# Side-chain substitutions in a minibinder against a RidA family protein

Target, a RidA family protein from Mycobacteriales: MSDNTIGSPPKPSGPYSPSVRRGNLVFTAGQCGYRADKTLADGFEAQTELALENLRAALAVSDATLADVVTVNVFLTDPGQFEAMNVIYSEFFGDHQPARTTVTVTLRPGVLFEINAQAVLS

Starting binder, 67 residues: MKIEPQLARDEFGKPAYVFTFVDDDFEWRLPVPVANPPEEFEAALEEALEMKELLEEAVEEDRRRHH

A model of the two together, with the target as the first chain:
Amino acid sequence: MSDNTIGSPPKPSGPYSPSVRRGNLVFTAGQCGYRADKTLADGFEAQTELALENLRAALAVSDATLADVVTVNVFLTDPGQFEAMNVIYSEFFGDHQPARTTVTVTLRPGVLFEINAQAVLS
Amino acid sequence: MKIEPQLARDEFGKPAYVFTFVDDDFEWRLPVPVANPPEEFEAALEEALEMKELLEEAVEEDRRRHH
């Protein structure tokens, strides 16, 4: 759970950022299907859709758009959901096709889908 | 930043190590594909540690830029 504390300078263990930059390179934190109230969306499809919108928002914090994304890493808990994920993912990214690695791993309790991205600003 | 490995499979059933980097509720995961998991763990870890350095530098640079 994030703490929305603001300081100058930021405290050493202060609030996490949804994304960070080094020069033109942007890294997003892992994005999951959490609503603004920190509850998970119900079910795989809803979590995937919301995680992708959360990814767009995380990129925007660092002034990046989906078109700037060069690499994504996708994490599932159930390999049987890969095909359903691909439908949602392809509609979201459209004709933009960043390099993608998808693996099945253990995620936090209740989380069915997680994605992070690396982007290059122009 | 704390790092934890998991052995995982990609969409084609091929192995990968997944390294989870954790700092102050910040979680980031890096998959590193491998062909021979036991034999390639140290090389995969080295790649993950290089990415960890990049991530830590990005966090520090972002703090300077946006404080």
């Amino acid at each position: 759970m994030s703490d929305n504390t603001i300081g100058s300078p930021p405290k050493p263990s202060g609030p996490y950022s949804p994304s960070v930059r080094r020069g033109n390179l942007v890294f997003t934190a892992g994005q999951c299907g959490y609503r603004a109230d920190k509850t998970l969306a119900d079910g795989f499809e809803a979590q995937t859709e919301l995680a992708l919108e959360n990814l767009r928002a995380a990129l925007a914090v660092s002034d990046a758009t989906l078109a700037d994304v060069v690499t994504v890493n996708v994490f599932l808990t159930d390999p049987g959901q890969f095909e359903a994920m691909n439908v949602i993912y392809s509609e979201f990214f459209g004709d933009h096709q960043p390099a993608r690695t998808t693996v099945t791993v253990t995620l936090r309790p209740g989380v069915l889908f997680e994605i992070n991205a690396q982007a290059v600003l122009s | 930043m704390k790092i934890e490995p998991q052995l995982a499979r990609d969409e084609f059933g091929k192995p990968a190590y997944v390294f989870t980097f954790v700092d102050d509720d910040f979680e980031w995961r890096l998959p590193v594909p491998v062909a021979n998991p036991p034999e390639e763990f140290e090389a995969a870890l080295e790649e993950a540690l290089e990415m960890k350095e990049l991530l830590e530098e990005a966090v520090e640079e972002d703090r300077r830029r946006h404080h």

The site lies mainly on the target's β-strands and adjoining loops. The binder's first strand pairs with the backbone at target Thr102 and Thr104, while its third runs past target Gly30 and Asn116. Binder Val18 and Pro31 meet a patch around target Phe75 and Val103, and the binder's helix covers target Val20, Arg22 and Phe27.

All structures and outcomes are computed, with each substitution's effect inferred from a predicted interface rather than measured. Each variant is made from and compared with the incumbent, the best design so far, which changes only where stated.

## The first and third strands

Glu27Ser, in the binder's third strand, has a neutral predicted effect. Serine gives up the salt bridge to target Arg108 but keeps the backbone hydrogen bond with target Gly30. The charge pair therefore appears dispensable.

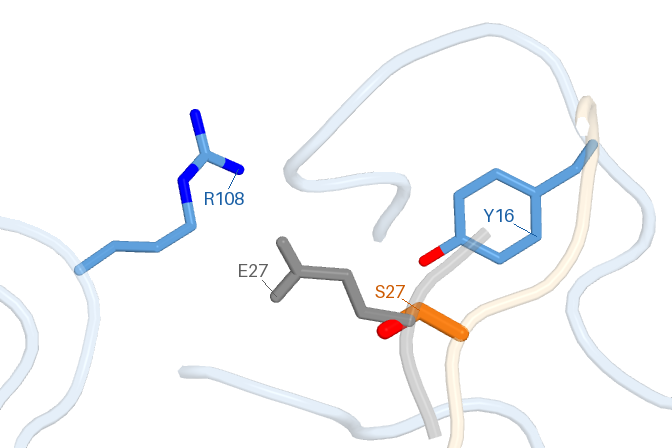
Glu27Ser near target Tyr16 and Arg108, with the old side chain gray, the new one orange and target residues blue, as in all close-ups. Each close-up shows one of several predicted models, with close polar atoms joined by dashes; only those that persist from model to model count as bonds in the text.

Asp10Phe, in the first strand, makes binding less likely, by the model. Aspartate only grazes target Thr102 and Val103, whereas the phenyl ring lies against target Thr101 and Val103. Meanwhile, binder Glu11 loses its salt bridge to target Arg100. Added hydrophobic contact evidently does not guarantee a better interface.

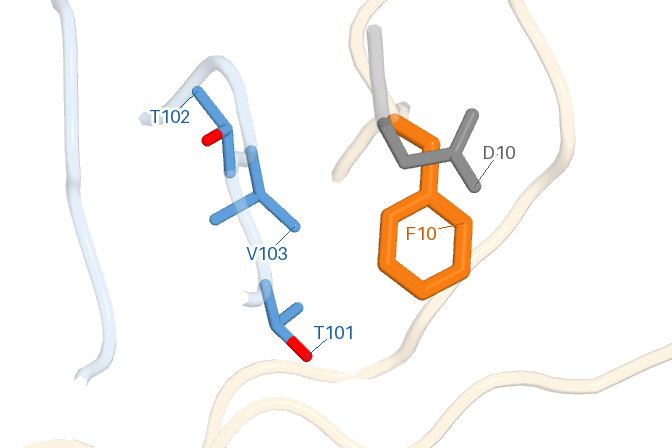
Asp10Phe beside target Thr101, Thr102 and Val103.

Arg9Phe with Glu27Lys leaves the prediction about level. Both positions keep their backbone hydrogen bonds, to target Thr104 and Gly30 respectively, although lysine now puts a like charge near target Arg108. The Glu11 salt bridge disappears here too, so its loss alone is a weak explanation for the previous result.

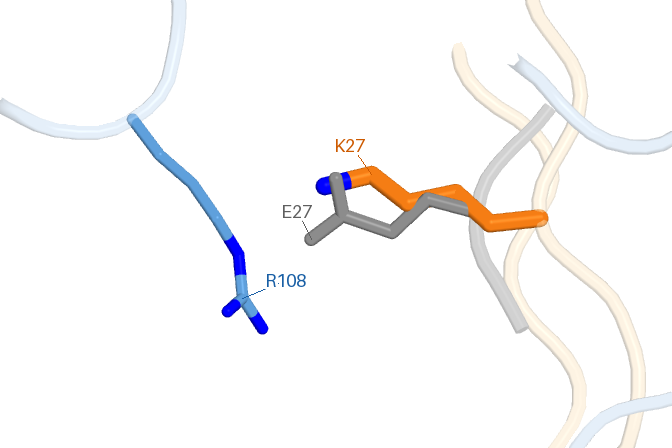
Glu27Lys beside target Arg108.

## The third strand and its preceding loop

For Asp25Glu with Trp28Met, the predicted effect is positive, and this variant becomes the incumbent. In the binder's loop, the longer acid shifts its contact from target Tyr16 to Pro15. Tryptophan had touched target Phe27, Asn116 and Gln118 and hydrogen-bonded to the backbone of target Thr28; methionine keeps only the Asn116 contact. Binder Phe26 newly reaches target Ser19, and binder Arg29 fits closer against target Glu114. A slimmer, flexible side chain may let the strand settle, but neither substitution can be credited alone.

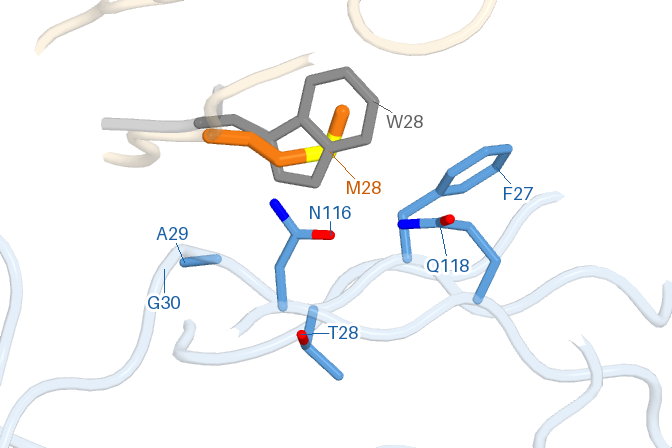
Trp28Met among target Phe27, Thr28, Asn116 and Gln118.

Glu27Asp has a negative predicted effect. The bond to target Gly30 and the salt bridge to target Arg108 both survive, but binder Glu25, Arg29 and Met51 lose close contact with target Pro15, Glu114 and Phe27, respectively. Since serine was tolerated without any bridge, the shorter acid may be reaching Arg108 at the expense of the surrounding fit. Aspartate is also generally a poor strand former.

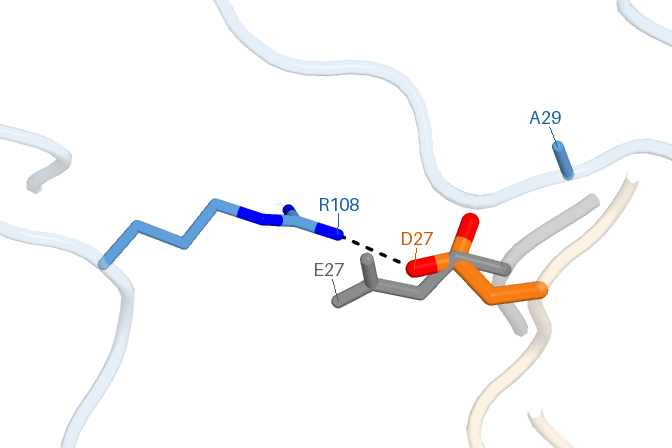
Glu27Asp near target Ala29 and Arg108.

## The first and second strands

With Asp10Leu and Val18Trp, the binder is far less likely to bind, by the model. No reliable bound arrangement emerges, so the new contacts cannot be read. Valine, in the second strand, had nestled against target Phe75, Val103 and Val105, where an indole may be too bulky. Position 10 has already proved sensitive, however, and either substitution could contribute.

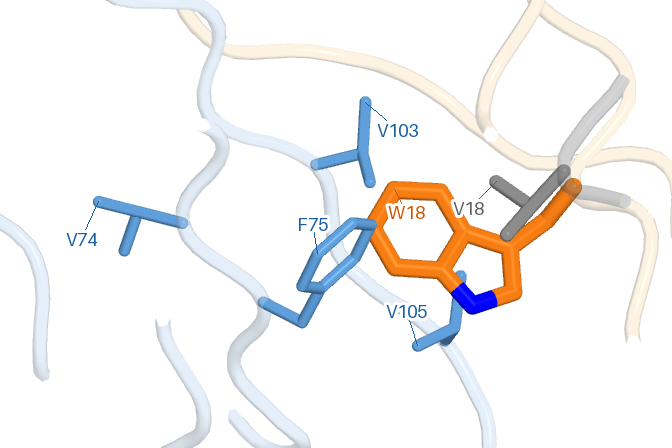
Val18Trp, laid onto the incumbent's pose, near target Phe75, Val103 and Val105.

## The helix end and the loop at position 24

Asp62Glu, near the end of the binder's helix, makes no appreciable predicted difference. Both acids rest against target Val20, so the extra methylene leaves the charge and the partner unchanged.

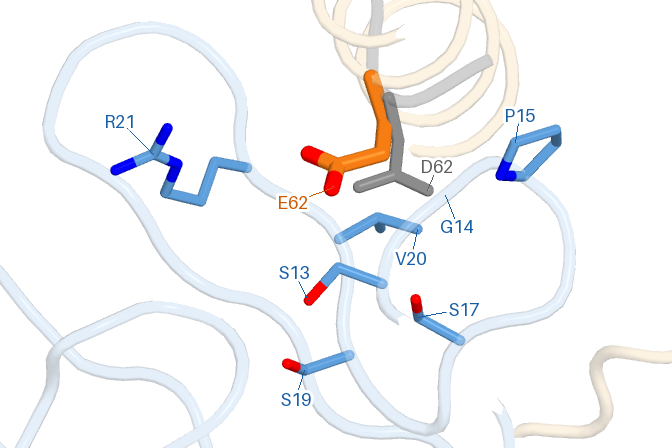
Asp62Glu near target Ser17, Ser19, Val20 and Arg21.

The predicted effect of Asp24Leu is neutral. This loop aspartate has no consistent target partner, and leucine merely brushes target Pro15, probably burying too little surface to matter.

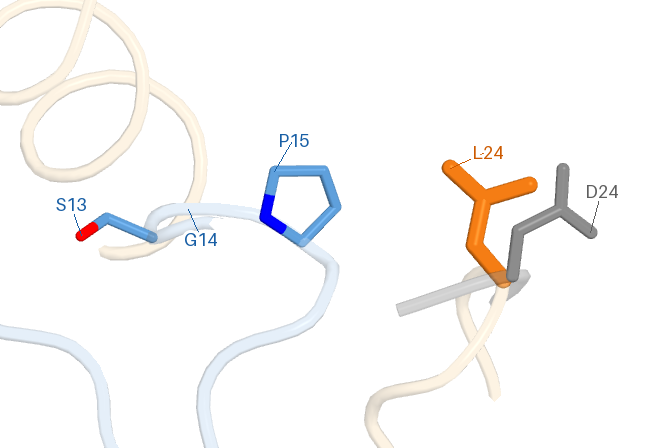
Asp24Leu near target Ser13, Gly14 and Pro15.

Asp24Glu is about as likely to bind as the incumbent, by the model. Glutamate makes only glancing contact with target Tyr16. Tolerance of both an acid and a hydrocarbon suggests that position 24 is peripheral.

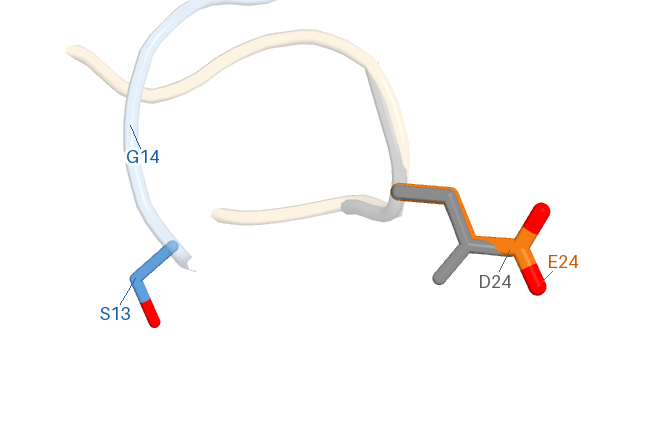
Asp24Glu near target Ser13 and Gly14.

Asp62Asn is more likely to bind, by the model, and is carried forward as the incumbent. Asparagine sits against target Val20 just as aspartate did, so the contacts do not explain the gain. Because glutamate changed little, one inference is that a neutral amide is easier than a carboxylate to shield from water beside a nonpolar side chain.

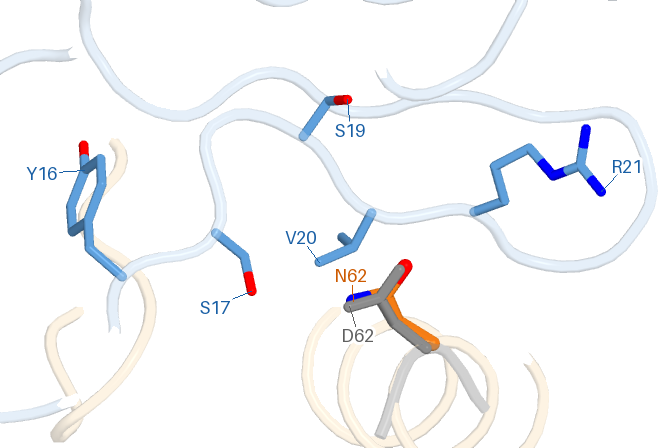
Asp62Asn near target Ser17, Ser19, Val20 and Arg21.

## The strands facing target Thr101 to Thr106

Asp10Ala has a negative predicted effect. Alanine, like aspartate, only skims target Thr102 and Val103, but binder Gln6 loses its hydrogen bond to the backbone of target Thr106. Both a large and a small nonpolar replacement thus fare worse. Aspartate may support the binder's local shape, although its sparse target contacts do not establish this.

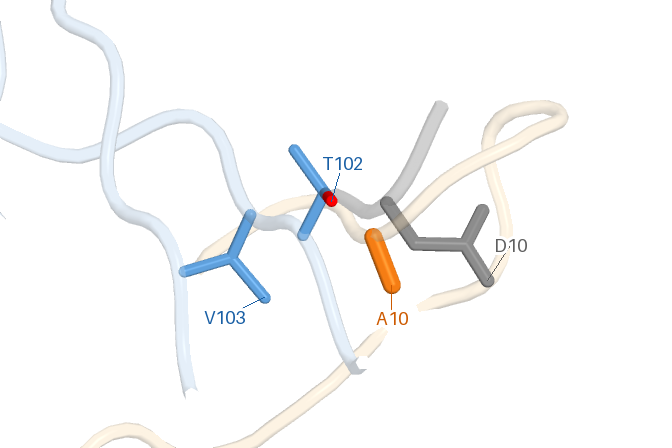
Asp10Ala beside target Thr102 and Val103.

For Glu25Gln with Pro31Arg, the predicted effect is strongly negative. In this incumbent, Glu25 makes a backbone hydrogen bond with target Ser17; glutamine instead leans on target Pro15. Proline had fitted against target Asn73, Phe75, Thr101 and Val103, whereas arginine hydrogen-bonds to Asn73 and Thr101 and leaves the nonpolar pair.

The binder also shifts, breaking the backbone bond from its Arg9 to target Thr104 and pulling its Phe26 off target Val20 and Phe27. A long, charged side chain plausibly disrupts a spot suited to a compact ring, but the substitutions are not tested separately.

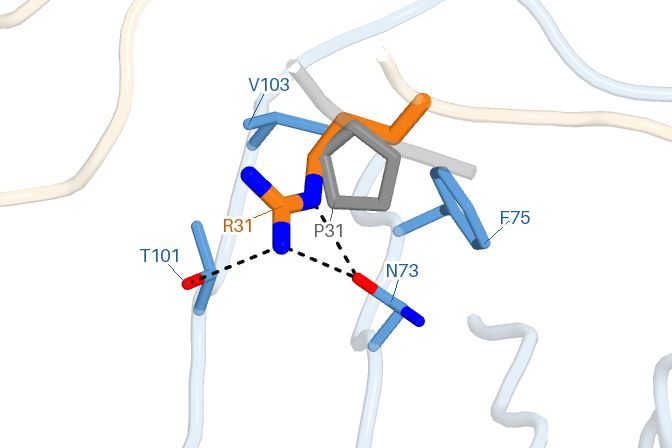
Pro31Arg among target Asn73, Phe75, Thr101 and Val103.

## The helix and the strand facing target Glu114

Glu46Ala leaves predicted binding essentially unchanged. Neither side chain at this helix position engages the target consistently.

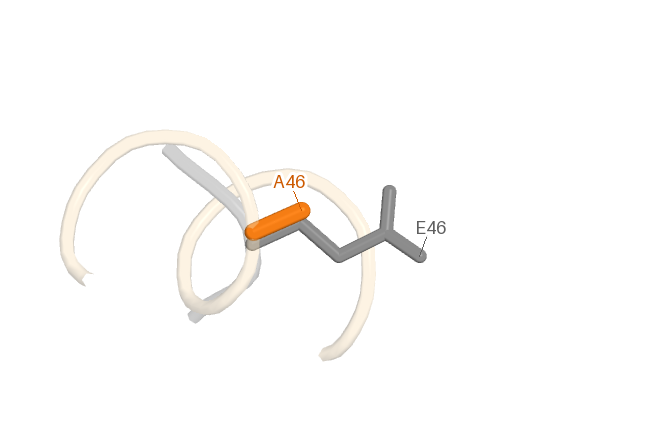
Glu46Ala, with no target residue close enough to draw.

Together, Glu11Gln and Arg29Lys have a neutral predicted effect. Glutamine stays against target Phe82 but loses the backbone bond with target Thr102. Lysine reproduces most of arginine's role, lying along target Phe75 and Leu107, forming a salt bridge with target Glu114 and keeping the backbone bond to target Asn116. Both residues offer a long hydrocarbon stem with a positive tip, which suits an acid flanked by nonpolar side chains.

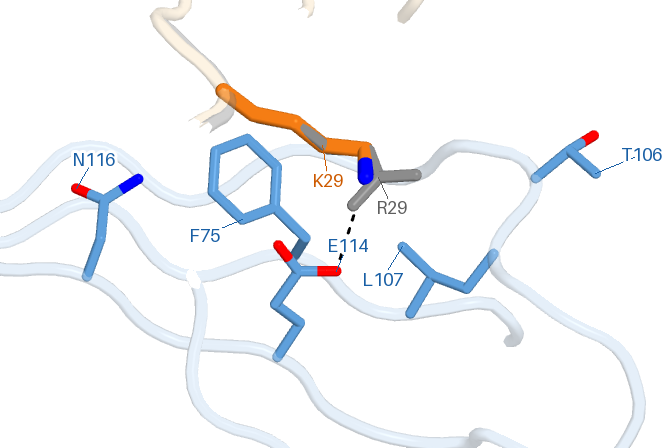
Arg29Lys among target Phe75, Leu107, Glu114 and Asn116.

The model finds Glu42Asp neither more nor less likely to bind. The substitution shortens a helix side chain that has no lasting target contact in either form.

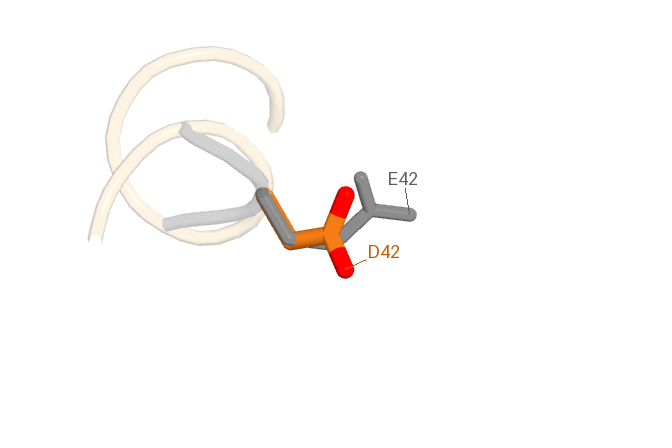
Glu42Asp, with no target residue close enough to draw.

Glu27Asp with Arg29His is less likely to bind, by the model. Aspartate again retains the links to target Gly30 and Arg108. Histidine still touches target Phe75, but it no longer reaches target Leu107, and a hydrogen bond replaces the salt bridge to target Glu114. Its shorter, mostly uncharged side chain may fit less well, yet Glu27Asp was unfavorable alone and could account for the result.

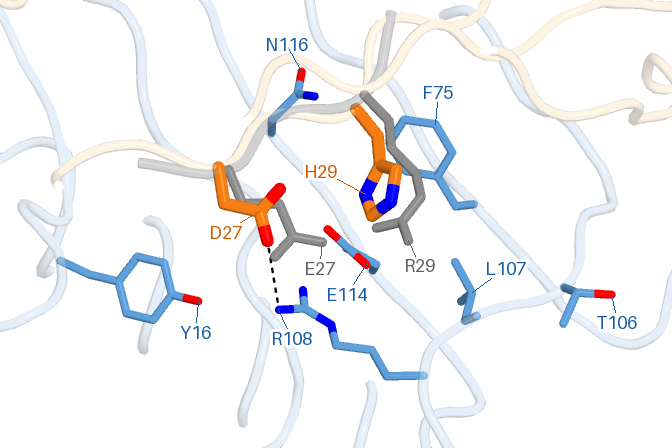
Arg29His and Glu27Asp near target Phe75, Leu107, Arg108 and Glu114.

The predicted effect of Arg29Leu with Glu61Ser is negative. Leucine keeps the contact with target Phe75 and the backbone bond to target Asn116, but loses target Leu107 and Glu114. On the helix, glutamate had formed a salt bridge with target Arg22 and a hydrogen bond to the backbone of target Gly23; serine only brushes target Arg21. Charge pairing is removed at both positions, and the cost cannot be divided between them.

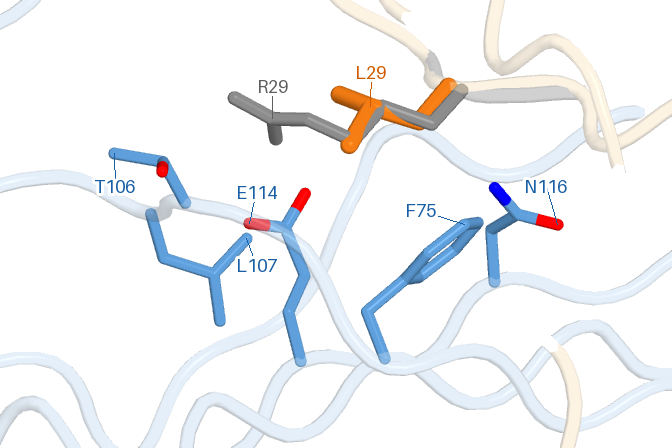
Arg29Leu among target Phe75, Leu107, Glu114 and Asn116.

Glu40Asp has no notable predicted effect. Like positions 42 and 46, this part of the binder's helix makes no sustained contact with the target.

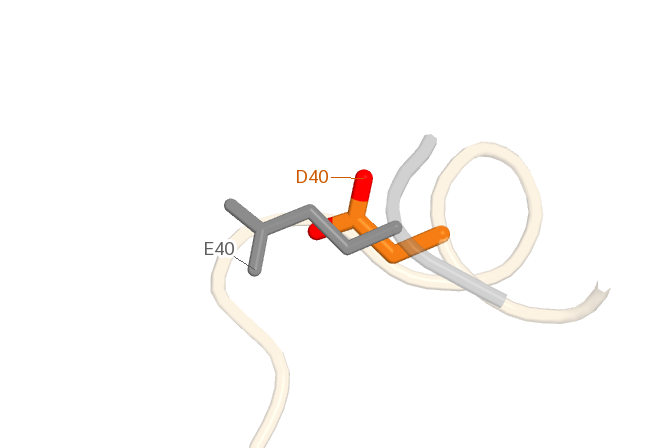
Glu40Asp, with no target residue close enough to draw.

## The assembled interface

The best design overall carries Asp25Glu, Trp28Met and Asp62Asn. It is far more likely to bind than the starting design, by the model, and its interface is predicted with confidence.

Final binder: MKIEPQLARDEFGKPAYVFTFVDDEFEMRLPVPVANPPEEFEAALEEALEMKELLEEAVEENRRRHH

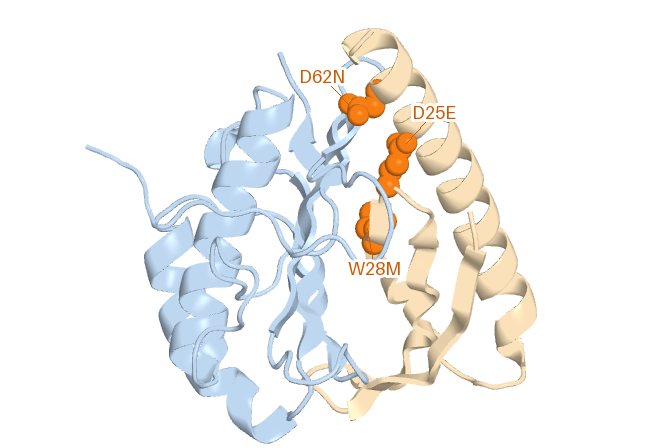
The whole final complex, with the target pale blue, the binder pale orange and side chains that differ from the start as orange spheres.

The predictions favor a binder whose positions 9, 27 and 29 keep backbone hydrogen bonds with target Thr104, Gly30 and Asn116. They favor compact nonpolar residues, binder Val18 and Pro31, against target Phe75 and Val103, and a long cation at position 29 reaching past target Leu107 to Glu114. These side-chain preferences rest on paired substitutions, as does the preference for Met28 together with Glu25.

Binder Phe26, Met51, Leu54, Leu55 and Ala58 provide nonpolar cover around target Phe27, though none is varied here. Binder Glu57 and Glu61 complement target Arg22, and neutral asparagine at position 62 is preferred to an acid beside target Val20. Positions 24, 40, 42 and 46 tolerate the changes tried, and the salt bridge to target Arg108 appears optional.

The predictions argue against aspartate at position 27 and nonpolar replacements for Asp10. With less certainty, they also disfavor bulky residues at positions 18 and 31 and the combined loss of the charges at 29 and 61.